# Nanobody edits at an acidic surface of WcaH

A lone tryptophan, set in a strand beside loops rich in acidic residues, marks the surface considered here. The target is the colanic acid biosynthesis protein WcaH from Bacillota, and the binder is a nanobody (VHH). Every structure and every effect on binding described below is computed rather than measured.

Target sequence: MIMDEKKFIANANIALQTPEQGLPTEIFDFVASVVPLVNVDLLIENEKHQILLAWRDDGENLGWHIPGGVLRFKETFQERIQKTALREIGCQVEIDDTPLKISEIISPYQRRGHAISLLYRCWLPTRYEIDNTLREERTDGYLQWHDSIPELIEGQKCYQKLLEKLCI

Starting nanobody: QVQLVESGGGLVQAGGSLRLSCAASGFTFNRYTTYWYRQAPGKEREWVAAILYDGSRKEYADSVKGRFTISRDNAKNTVYLQMNSLKPEDTAVYYCYVNKGGKYWGQGTQVTVSA

In silico complex, binder last:
Amino acid sequence: MIMDEKKFIANANIALQTPEQGLPTEIFDFVASVVPLVNVDLLIENEKHQILLAWRDDGENLGWHIPGGVLRFKETFQERIQKTALREIGCQVEIDDTPLKISEIISPYQRRGHAISLLYRCWLPTRYEIDNTLREERTDGYLQWHDSIPELIEGQKCYQKLLEKLCI
Amino acid sequence: QVQLVESGGGLVQAGGSLRLSCAASGFTFNRYTTYWYRQAPGKEREWVAAILYDGSRKEYADSVKGRFTISRDNAKNTVYLQMNSLKPEDTAVYYCYVNKGGKYWGQGTQVTVSA
């Protein structure tokens, strides 16, 4: 992909002003190519031992995944988890004190190929009901409770066995 | 502007095959996932299959795995659903669907599988 030097410089200046609000796409792609990223993933289980998954269709992935997000500059883990929960699920969550699992993910063939992913147990508010009214079944962001774990997207296969054990 | 037109439906005996087509126009087809859904009389519309914009990933409902194959030809702006080993419970109107900043459905094509 050919990058315009003037556009890159302009986007870099924008990123310096409010990096905590996210990065322009070209700047994010550059950073993701040269710095390990920190991700938080939200492991949400209900009283029936079902696990909440979301359908991803983002132009690279197609399939089920655990909701999650990339930590932004100067964010705490709790802040990113709550922003992810609000955006992807529609509510705030209770968050465990420490991550259940820390995964080192290195993908040698991808430009965005180095991440440290923190898996946190989270809980939805009592009686909160998943709302898919703005989504068709299995389109991007579609939420579903799973009592048996489907094949996860490639970047989350490291969670496959763990989640299968939790759905007993 | 966005148009999706399904074709290839018809009447077939159980165990038979059909190939559905979804012709797309009015948008950059090779940048979007295409989905197949179906709706049997008196039932909710249900997801059948999906194919990523470049065809590199395909997903199927459990009820059709091993029997249906989704594919795409981006040069012809067309998605296909090859349906083999058809059963009466596959009888439905089949729709293709794209999310391009909004929900876009085709008009559907009827598939009827007789015992």

Residues are numbered sequentially along each chain, not by an antibody scheme. Each candidate is made from, and compared with, the current lead, meaning the best design so far.

## CDR2 and the adjoining end of CDR1

The binder edit Leu52→Ser, in CDR2, is expected to hurt binding. Neither the starting nanobody nor this candidate can be placed reliably on the target, so contacts do not explain the result. Chemically, the edit trades a branched hydrophobic side chain for a small polar one.

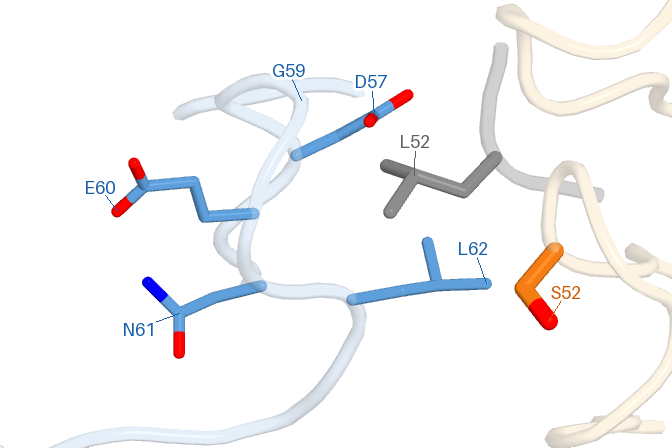
Leu52→Ser is shown with the old side chain in gray, the new one in orange, and target residues Asp57, Gly59, Glu60, Asn61 and Leu62 in blue. These views use one predicted model apiece and draw its polar contacts as dashes; the text counts only contacts that most of the models share.

Arg57→Tyr, further along the binder's CDR2, gives a predicted loss. A flexible, positively charged side chain becomes a neutral aromatic one, which might suit an acidic surface less well. The binding mode is uncertain both before and after, so this is conjecture.

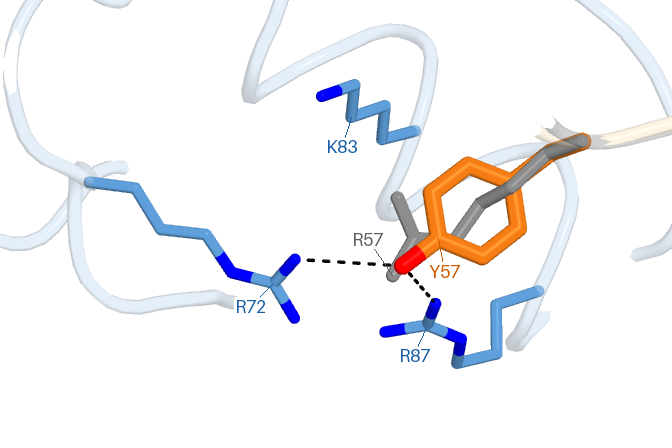
Arg57→Tyr is shown near target Arg72, Lys83 and Arg87, with the old binder laid onto the new pose.

With Ala50→Val, at the start of CDR2, predicted binding is reduced. Valine adds bulk close to the binder's backbone, but without a dependable model of either complex the loss cannot be traced to a contact.

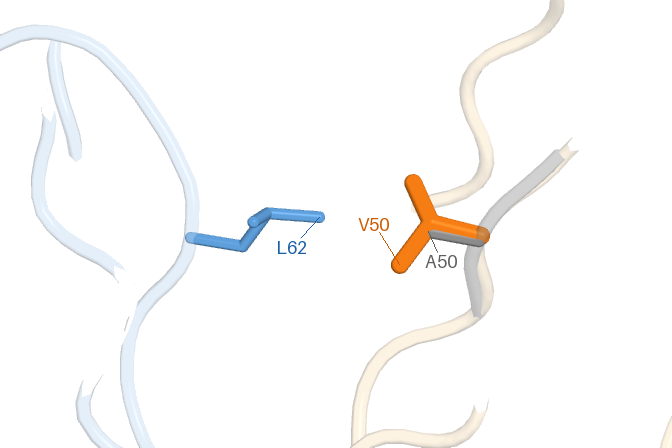
Ala50→Val is shown beside target Leu62, with the old binder laid onto the new pose.

Leu52→Glu in the binder is expected to reduce affinity. The edit puts a negative charge where there was only hydrocarbon, and the nanobody's placement remains too uncertain to show why that matters. The starting design is still the current lead.

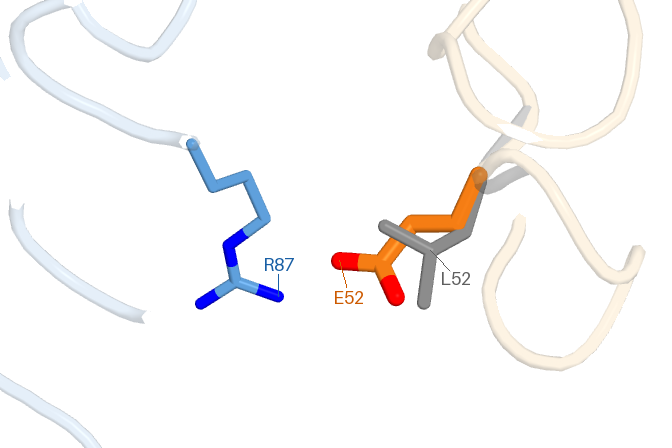
Leu52→Glu is shown near target Arg87, with the old binder laid onto the new pose.

Thr33→Ser, in CDR1, is expected to help. The nanobody, previously without a settled position, now adopts a well-defined one in which its Ser33 forms a hydrogen bond to target Asp57. Serine keeps the hydroxyl of threonine and drops the methyl group, which may let it approach the carboxylate more easily. This candidate becomes the current lead, and Ser33 is carried forward.

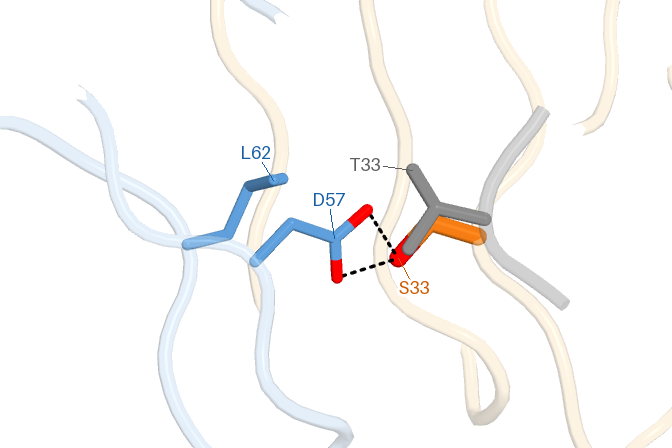
Thr33→Ser is shown with target Asp57 and Leu62.

## The surface around target Asp57 and Leu62

Tyr35→Lys, in CDR1, produces a large predicted loss. In the current lead, binder Tyr35 hydrogen-bonds to target Asp57 and to the backbone of target Arg138, while resting against target Thr139. It thus links two separate stretches of the target chain. With lysine, no reliable complex emerges, which suggests that a positive charge cannot stand in for the rigid ring and its hydroxyl, even beside an aspartate.

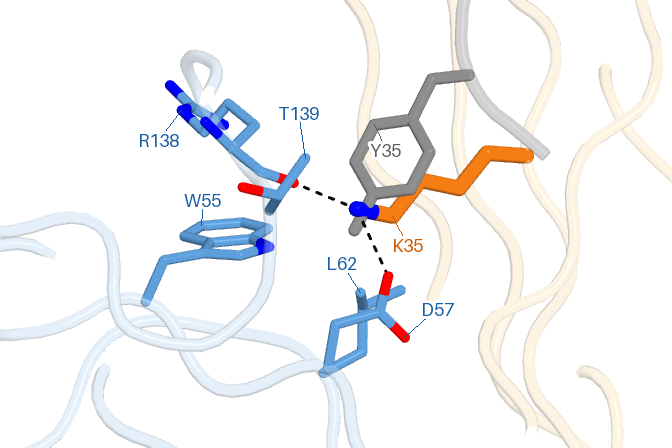
Tyr35→Lys is shown with target Trp55, Asp57, Leu62, Arg138 and Thr139.

Leu52→Tyr is expected to hurt binding severely. Binder Leu52 lies against target Glu60 and Leu62, whereas the tyrosine candidate has no well-defined position. Since serine and glutamate also fare worse in the starting design, this spot appears to prefer a hydrophobic side chain of moderate size.

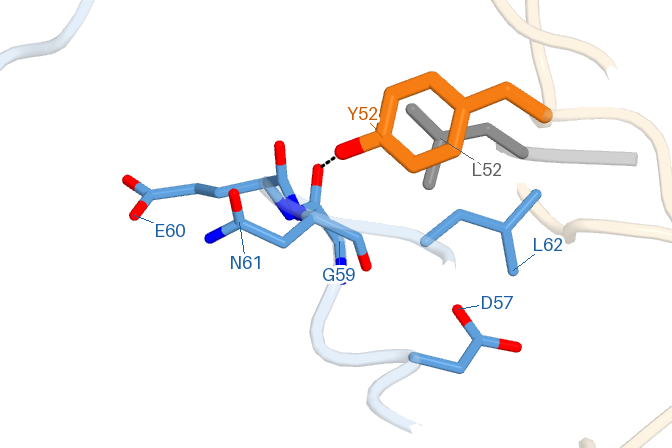
Leu52→Tyr is shown with target Asp57, Gly59, Glu60, Asn61 and Leu62.

After the binder edit Arg57→Asn, predicted binding is essentially unchanged. Both arginine and asparagine contact target Leu62 and hydrogen-bond to its backbone. A backbone hydrogen bond needs no charged partner, which may be why the neutral amide serves about as well. The edit is not adopted, and the current lead keeps its arginine.

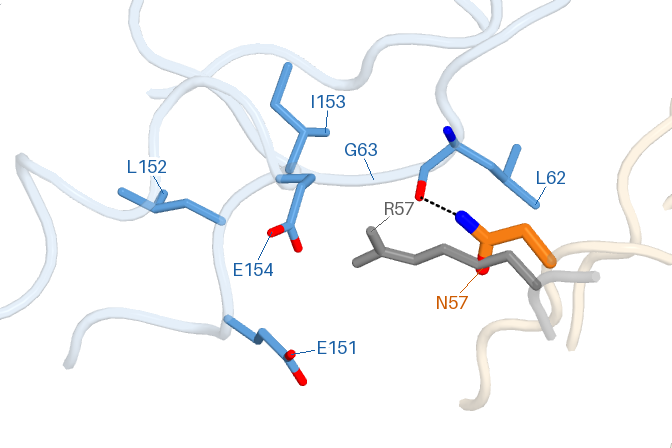
Arg57→Asn is shown with target Leu62, Gly63 and the stretch from Glu151 to Glu154.

## CDR2, CDR3 and the loop around target Glu136

Ala50→Gln in CDR2 and Tyr97→Phe in CDR3, made together, are expected to reduce affinity sharply. Beforehand, binder Ala50 only grazes target Leu62, and binder Tyr97 sits against target Glu136 and Thr139. Afterward the binding mode is unresolved. Glutamine may crowd the interface, or the missing tyrosine hydroxyl may matter, but the pair does not separate these possibilities.

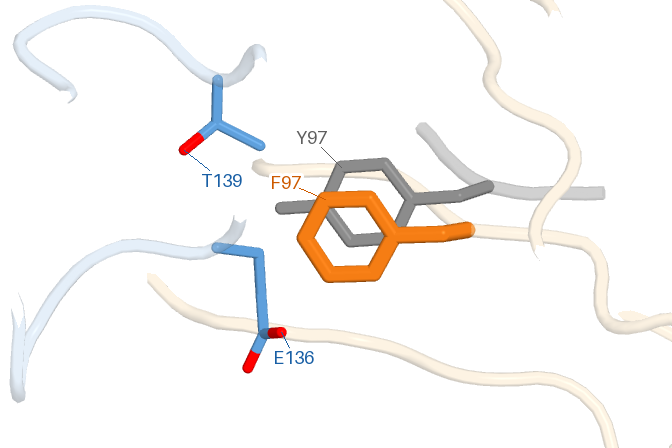
Tyr97→Phe is shown with target Glu136 and Thr139.

Combining Arg57→Lys in CDR2 with Lys103→Arg in CDR3 gives a large predicted gain. At binder position 57, lysine stays against target Leu62, but the hydrogen bond moves from the backbone of that residue to the backbone of target Glu60. At binder position 103, arginine keeps what lysine had: a salt bridge and close contact with target Glu136, and a hydrogen bond to the backbone of target Leu134. It adds hydrogen bonds to the backbone of target Thr133 and Arg135, and lies along target Leu134 and Arg135.

Elsewhere, binder Leu52 gains contact with target Gly59, while binder Tyr35 loses its hydrogen bond to the backbone of target Arg138. Arginine's broad guanidinium group plausibly suits a loop with exposed carbonyls, but neither edit can be credited alone. Both are carried forward in the current lead.

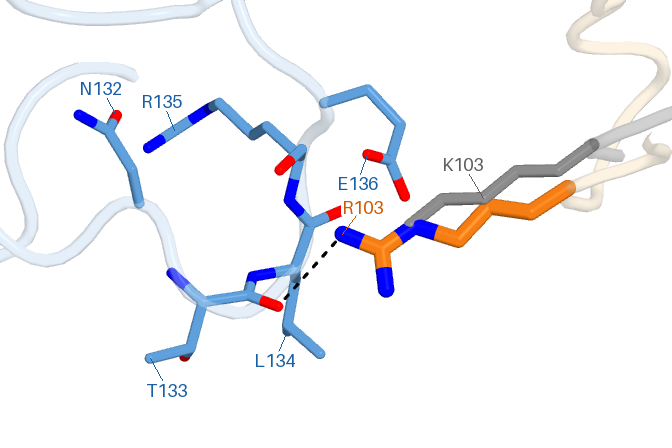
Lys103→Arg is shown with target Asn132, Thr133, Leu134, Arg135 and Glu136.

With Ala50→Tyr, predicted binding is greatly reduced. Binder Ala50 now sits against target Leu62 in the current lead, and replacing its methyl group with a large aromatic side chain leaves no dependable complex. Valine, glutamine and tyrosine are all bigger than alanine, so limited room is a reasonable inference, although glutamine appears only in a pair.

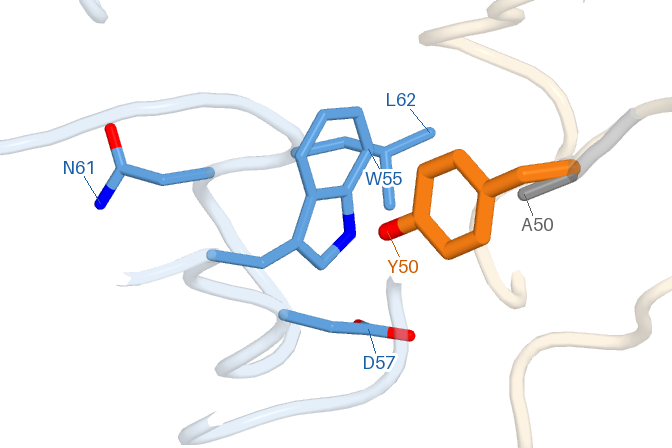
Ala50→Tyr is shown with target Trp55, Asp57, Asn61 and Leu62, with the candidate laid onto the earlier design's pose.

The pair Leu52→His and Tyr97→Glu is expected to hurt considerably. In the current lead, binder Leu52 contacts target Gly59, Glu60 and Leu62, and binder Tyr97 contacts target Glu136 and Thr139. The candidate cannot be positioned with any certainty. Histidine is more polar than leucine, and the new glutamate could be repelled by target Glu136, so either edit or both may be responsible.

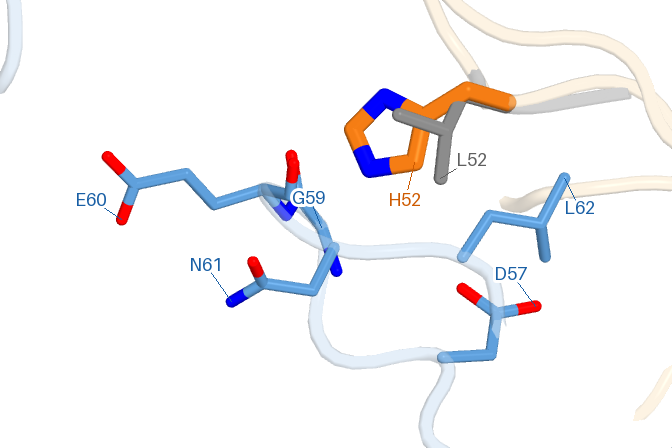
Leu52→His is shown with target Asp57, Gly59, Glu60, Asn61 and Leu62, with the candidate laid onto the earlier design's pose.

Lys57→Ser brings a large predicted loss. Binder Lys57 reaches the backbone of target Glu60 and leans on target Leu62, while the serine candidate lacks a settled binding mode. Serine may be too short to supply both a hydrogen bond and side-chain contact, as lysine, arginine and asparagine do. Size alone seems insufficient, given the result for tyrosine in the starting design.

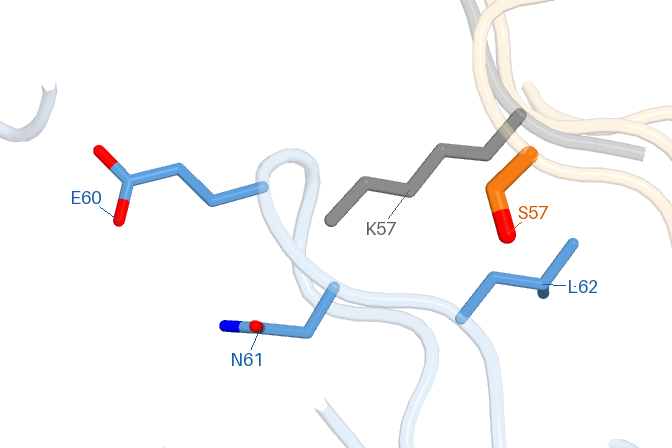
Lys57→Ser is shown with target Glu60, Asn61 and Leu62.

## The CDR1 periphery and the loop around target Glu60

Phe29→Asp, in CDR1, is expected to enhance affinity substantially. Neither side chain makes a persistent contact with the target. Elsewhere, binder Leu52 gains contact with target Asn61, and binder Arg103 loses its hydrogen bonds to the backbone of target Thr133 and Arg135. These changes do not explain so large a gain, although an indirect effect on the shape of CDR1 is possible. Asp29 joins the current lead.

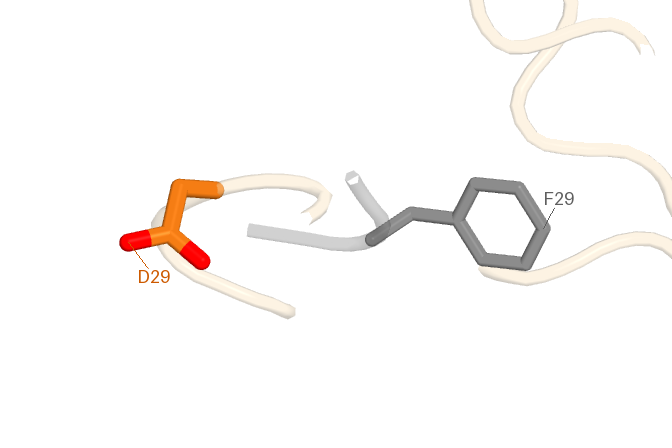
Phe29→Asp is shown with the old binder laid onto the new pose and no target residue close enough to be drawn.

When the binder edits Asp29→Ser and Leu52→Phe are made together, predicted binding is strongly reduced. Ser29, like the aspartate, has no lasting contact with the target. Phe52 touches the same target residues as leucine, Gly59 through Leu62, but the nanobody shifts. Binder Trp47, Ala50 and Tyr53 lose their contacts with target Trp55, Leu62 and Gly59, respectively. The larger ring may push its neighbors away from the target, though removing Asp29 could also contribute.

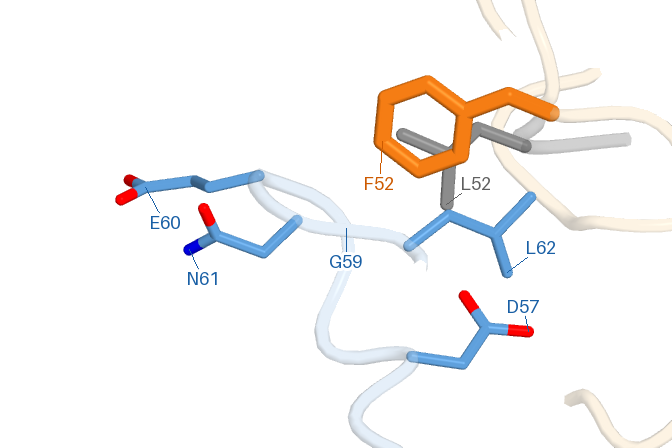
Leu52→Phe is shown with target Asp57, Gly59, Glu60, Asn61 and Leu62.

## The binder tyrosines beside target Thr139

Tyr97→Thr is expected to reduce affinity markedly. Binder Tyr97 rests on target Glu136 and Thr139, whereas the shorter threonine makes no consistent contact. The surrounding interface also rearranges. Binder Arg31 gains a salt bridge to target Glu60, and binder Tyr35 gains a hydrogen bond to target Trp55 and close contact with target Asp57. Meanwhile, binder Tyr35, Tyr37 and Trp47 no longer lie against target Thr139, Glu137 and Trp55, respectively. The new interactions apparently fail to make up for the lost aromatic packing.

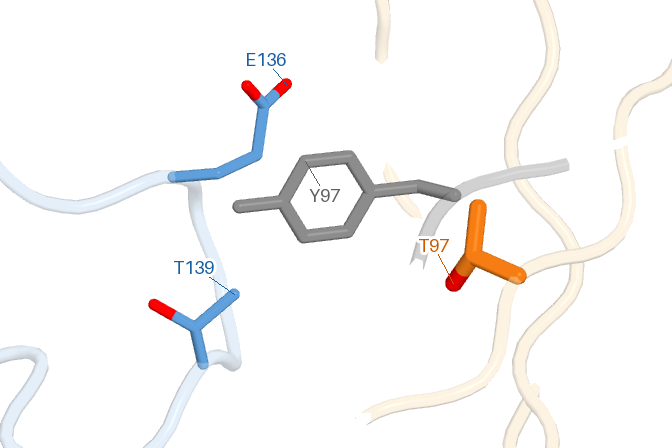
Tyr97→Thr is shown with target Glu136 and Thr139.

Tyr35→Arg leads to a large predicted loss. In the current lead, binder Tyr35 hydrogen-bonds to target Asp57 and fits against target Arg138 and Thr139. With arginine, the complex is no longer well defined. The agreement with lysine suggests that this position depends on the shape and hydroxyl of tyrosine, and a positive charge may also sit poorly near target Arg138.

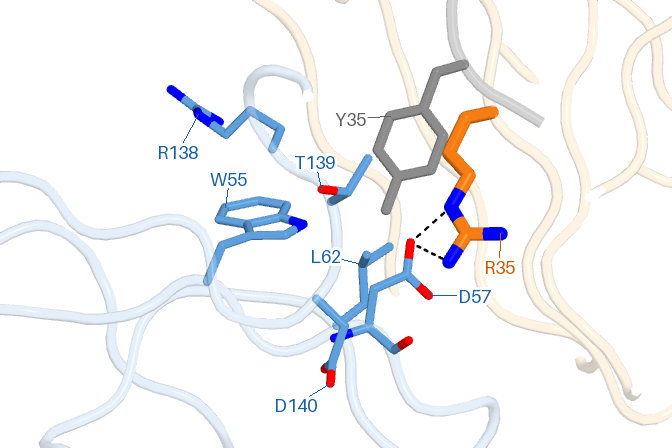
Tyr35→Arg is shown with target Trp55, Asp57, Leu62, Arg138, Thr139 and Asp140.

## The whole interface

The best design overall carries Phe29→Asp, Thr33→Ser, Arg57→Lys and Lys103→Arg. Its predicted binding is greatly improved over that of the starting nanobody, and its interface is modelled with confidence.

Final nanobody: QVQLVESGGGLVQAGGSLRLSCAASGFTDNRYSTYWYRQAPGKEREWVAAILYDGSKKEYADSVKGRFTISRDNAKNTVYLQMNSLKPEDTAVYYCYVNKGGRYWGQGTQVTVSA

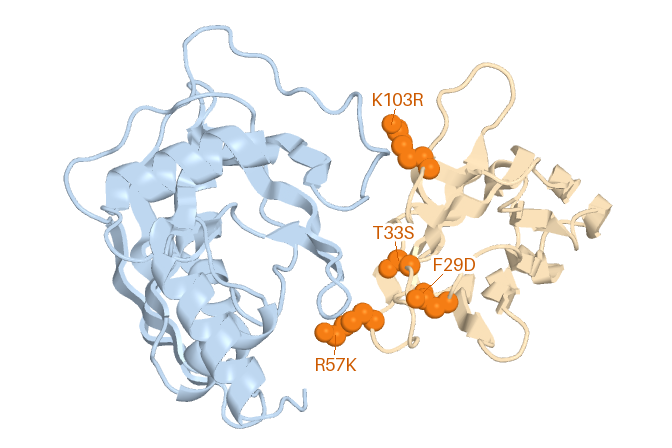
The whole final complex is shown with the target in pale blue, the binder in pale orange, and the side chains that differ from the start as orange spheres.

The predictions favor a binder that spans two stretches of WcaH, Trp55 to Leu62 and the loop around Glu136. On the first, the hydroxyls of binder Ser33 and Tyr35 engage target Asp57. A small Ala50 and a medium-sized, hydrophobic Leu52 in the binder fit against target Leu62, while binder Tyr53 meets target Gly59 and binder Glu59 meets target Trp55 and Leu62. Binder position 57 appears to need a flexible polar side chain that reaches the target backbone, such as lysine.

On the second stretch, the favored contacts are largely aromatic. They come from binder Tyr35 and Tyr97, supported by the unedited framework residues Tyr37, Trp47 and Trp105, with Trp47 also touching target Trp55. Binder Arg103, favored jointly with Lys57, supplies a salt bridge to target Glu136. Away from the contacts, aspartate is preferred to phenylalanine at binder position 29, for reasons that remain unclear.

In the binder, the predictions argue against enlarging Ala50, making Leu52 polar or aromatic, shortening Lys57 to serine or Tyr97 to threonine, and replacing Tyr35 with a basic residue. Although the site is acidic, they favor keeping closely fitting rings and well-placed hydrogen bonds over trading them for positive charge.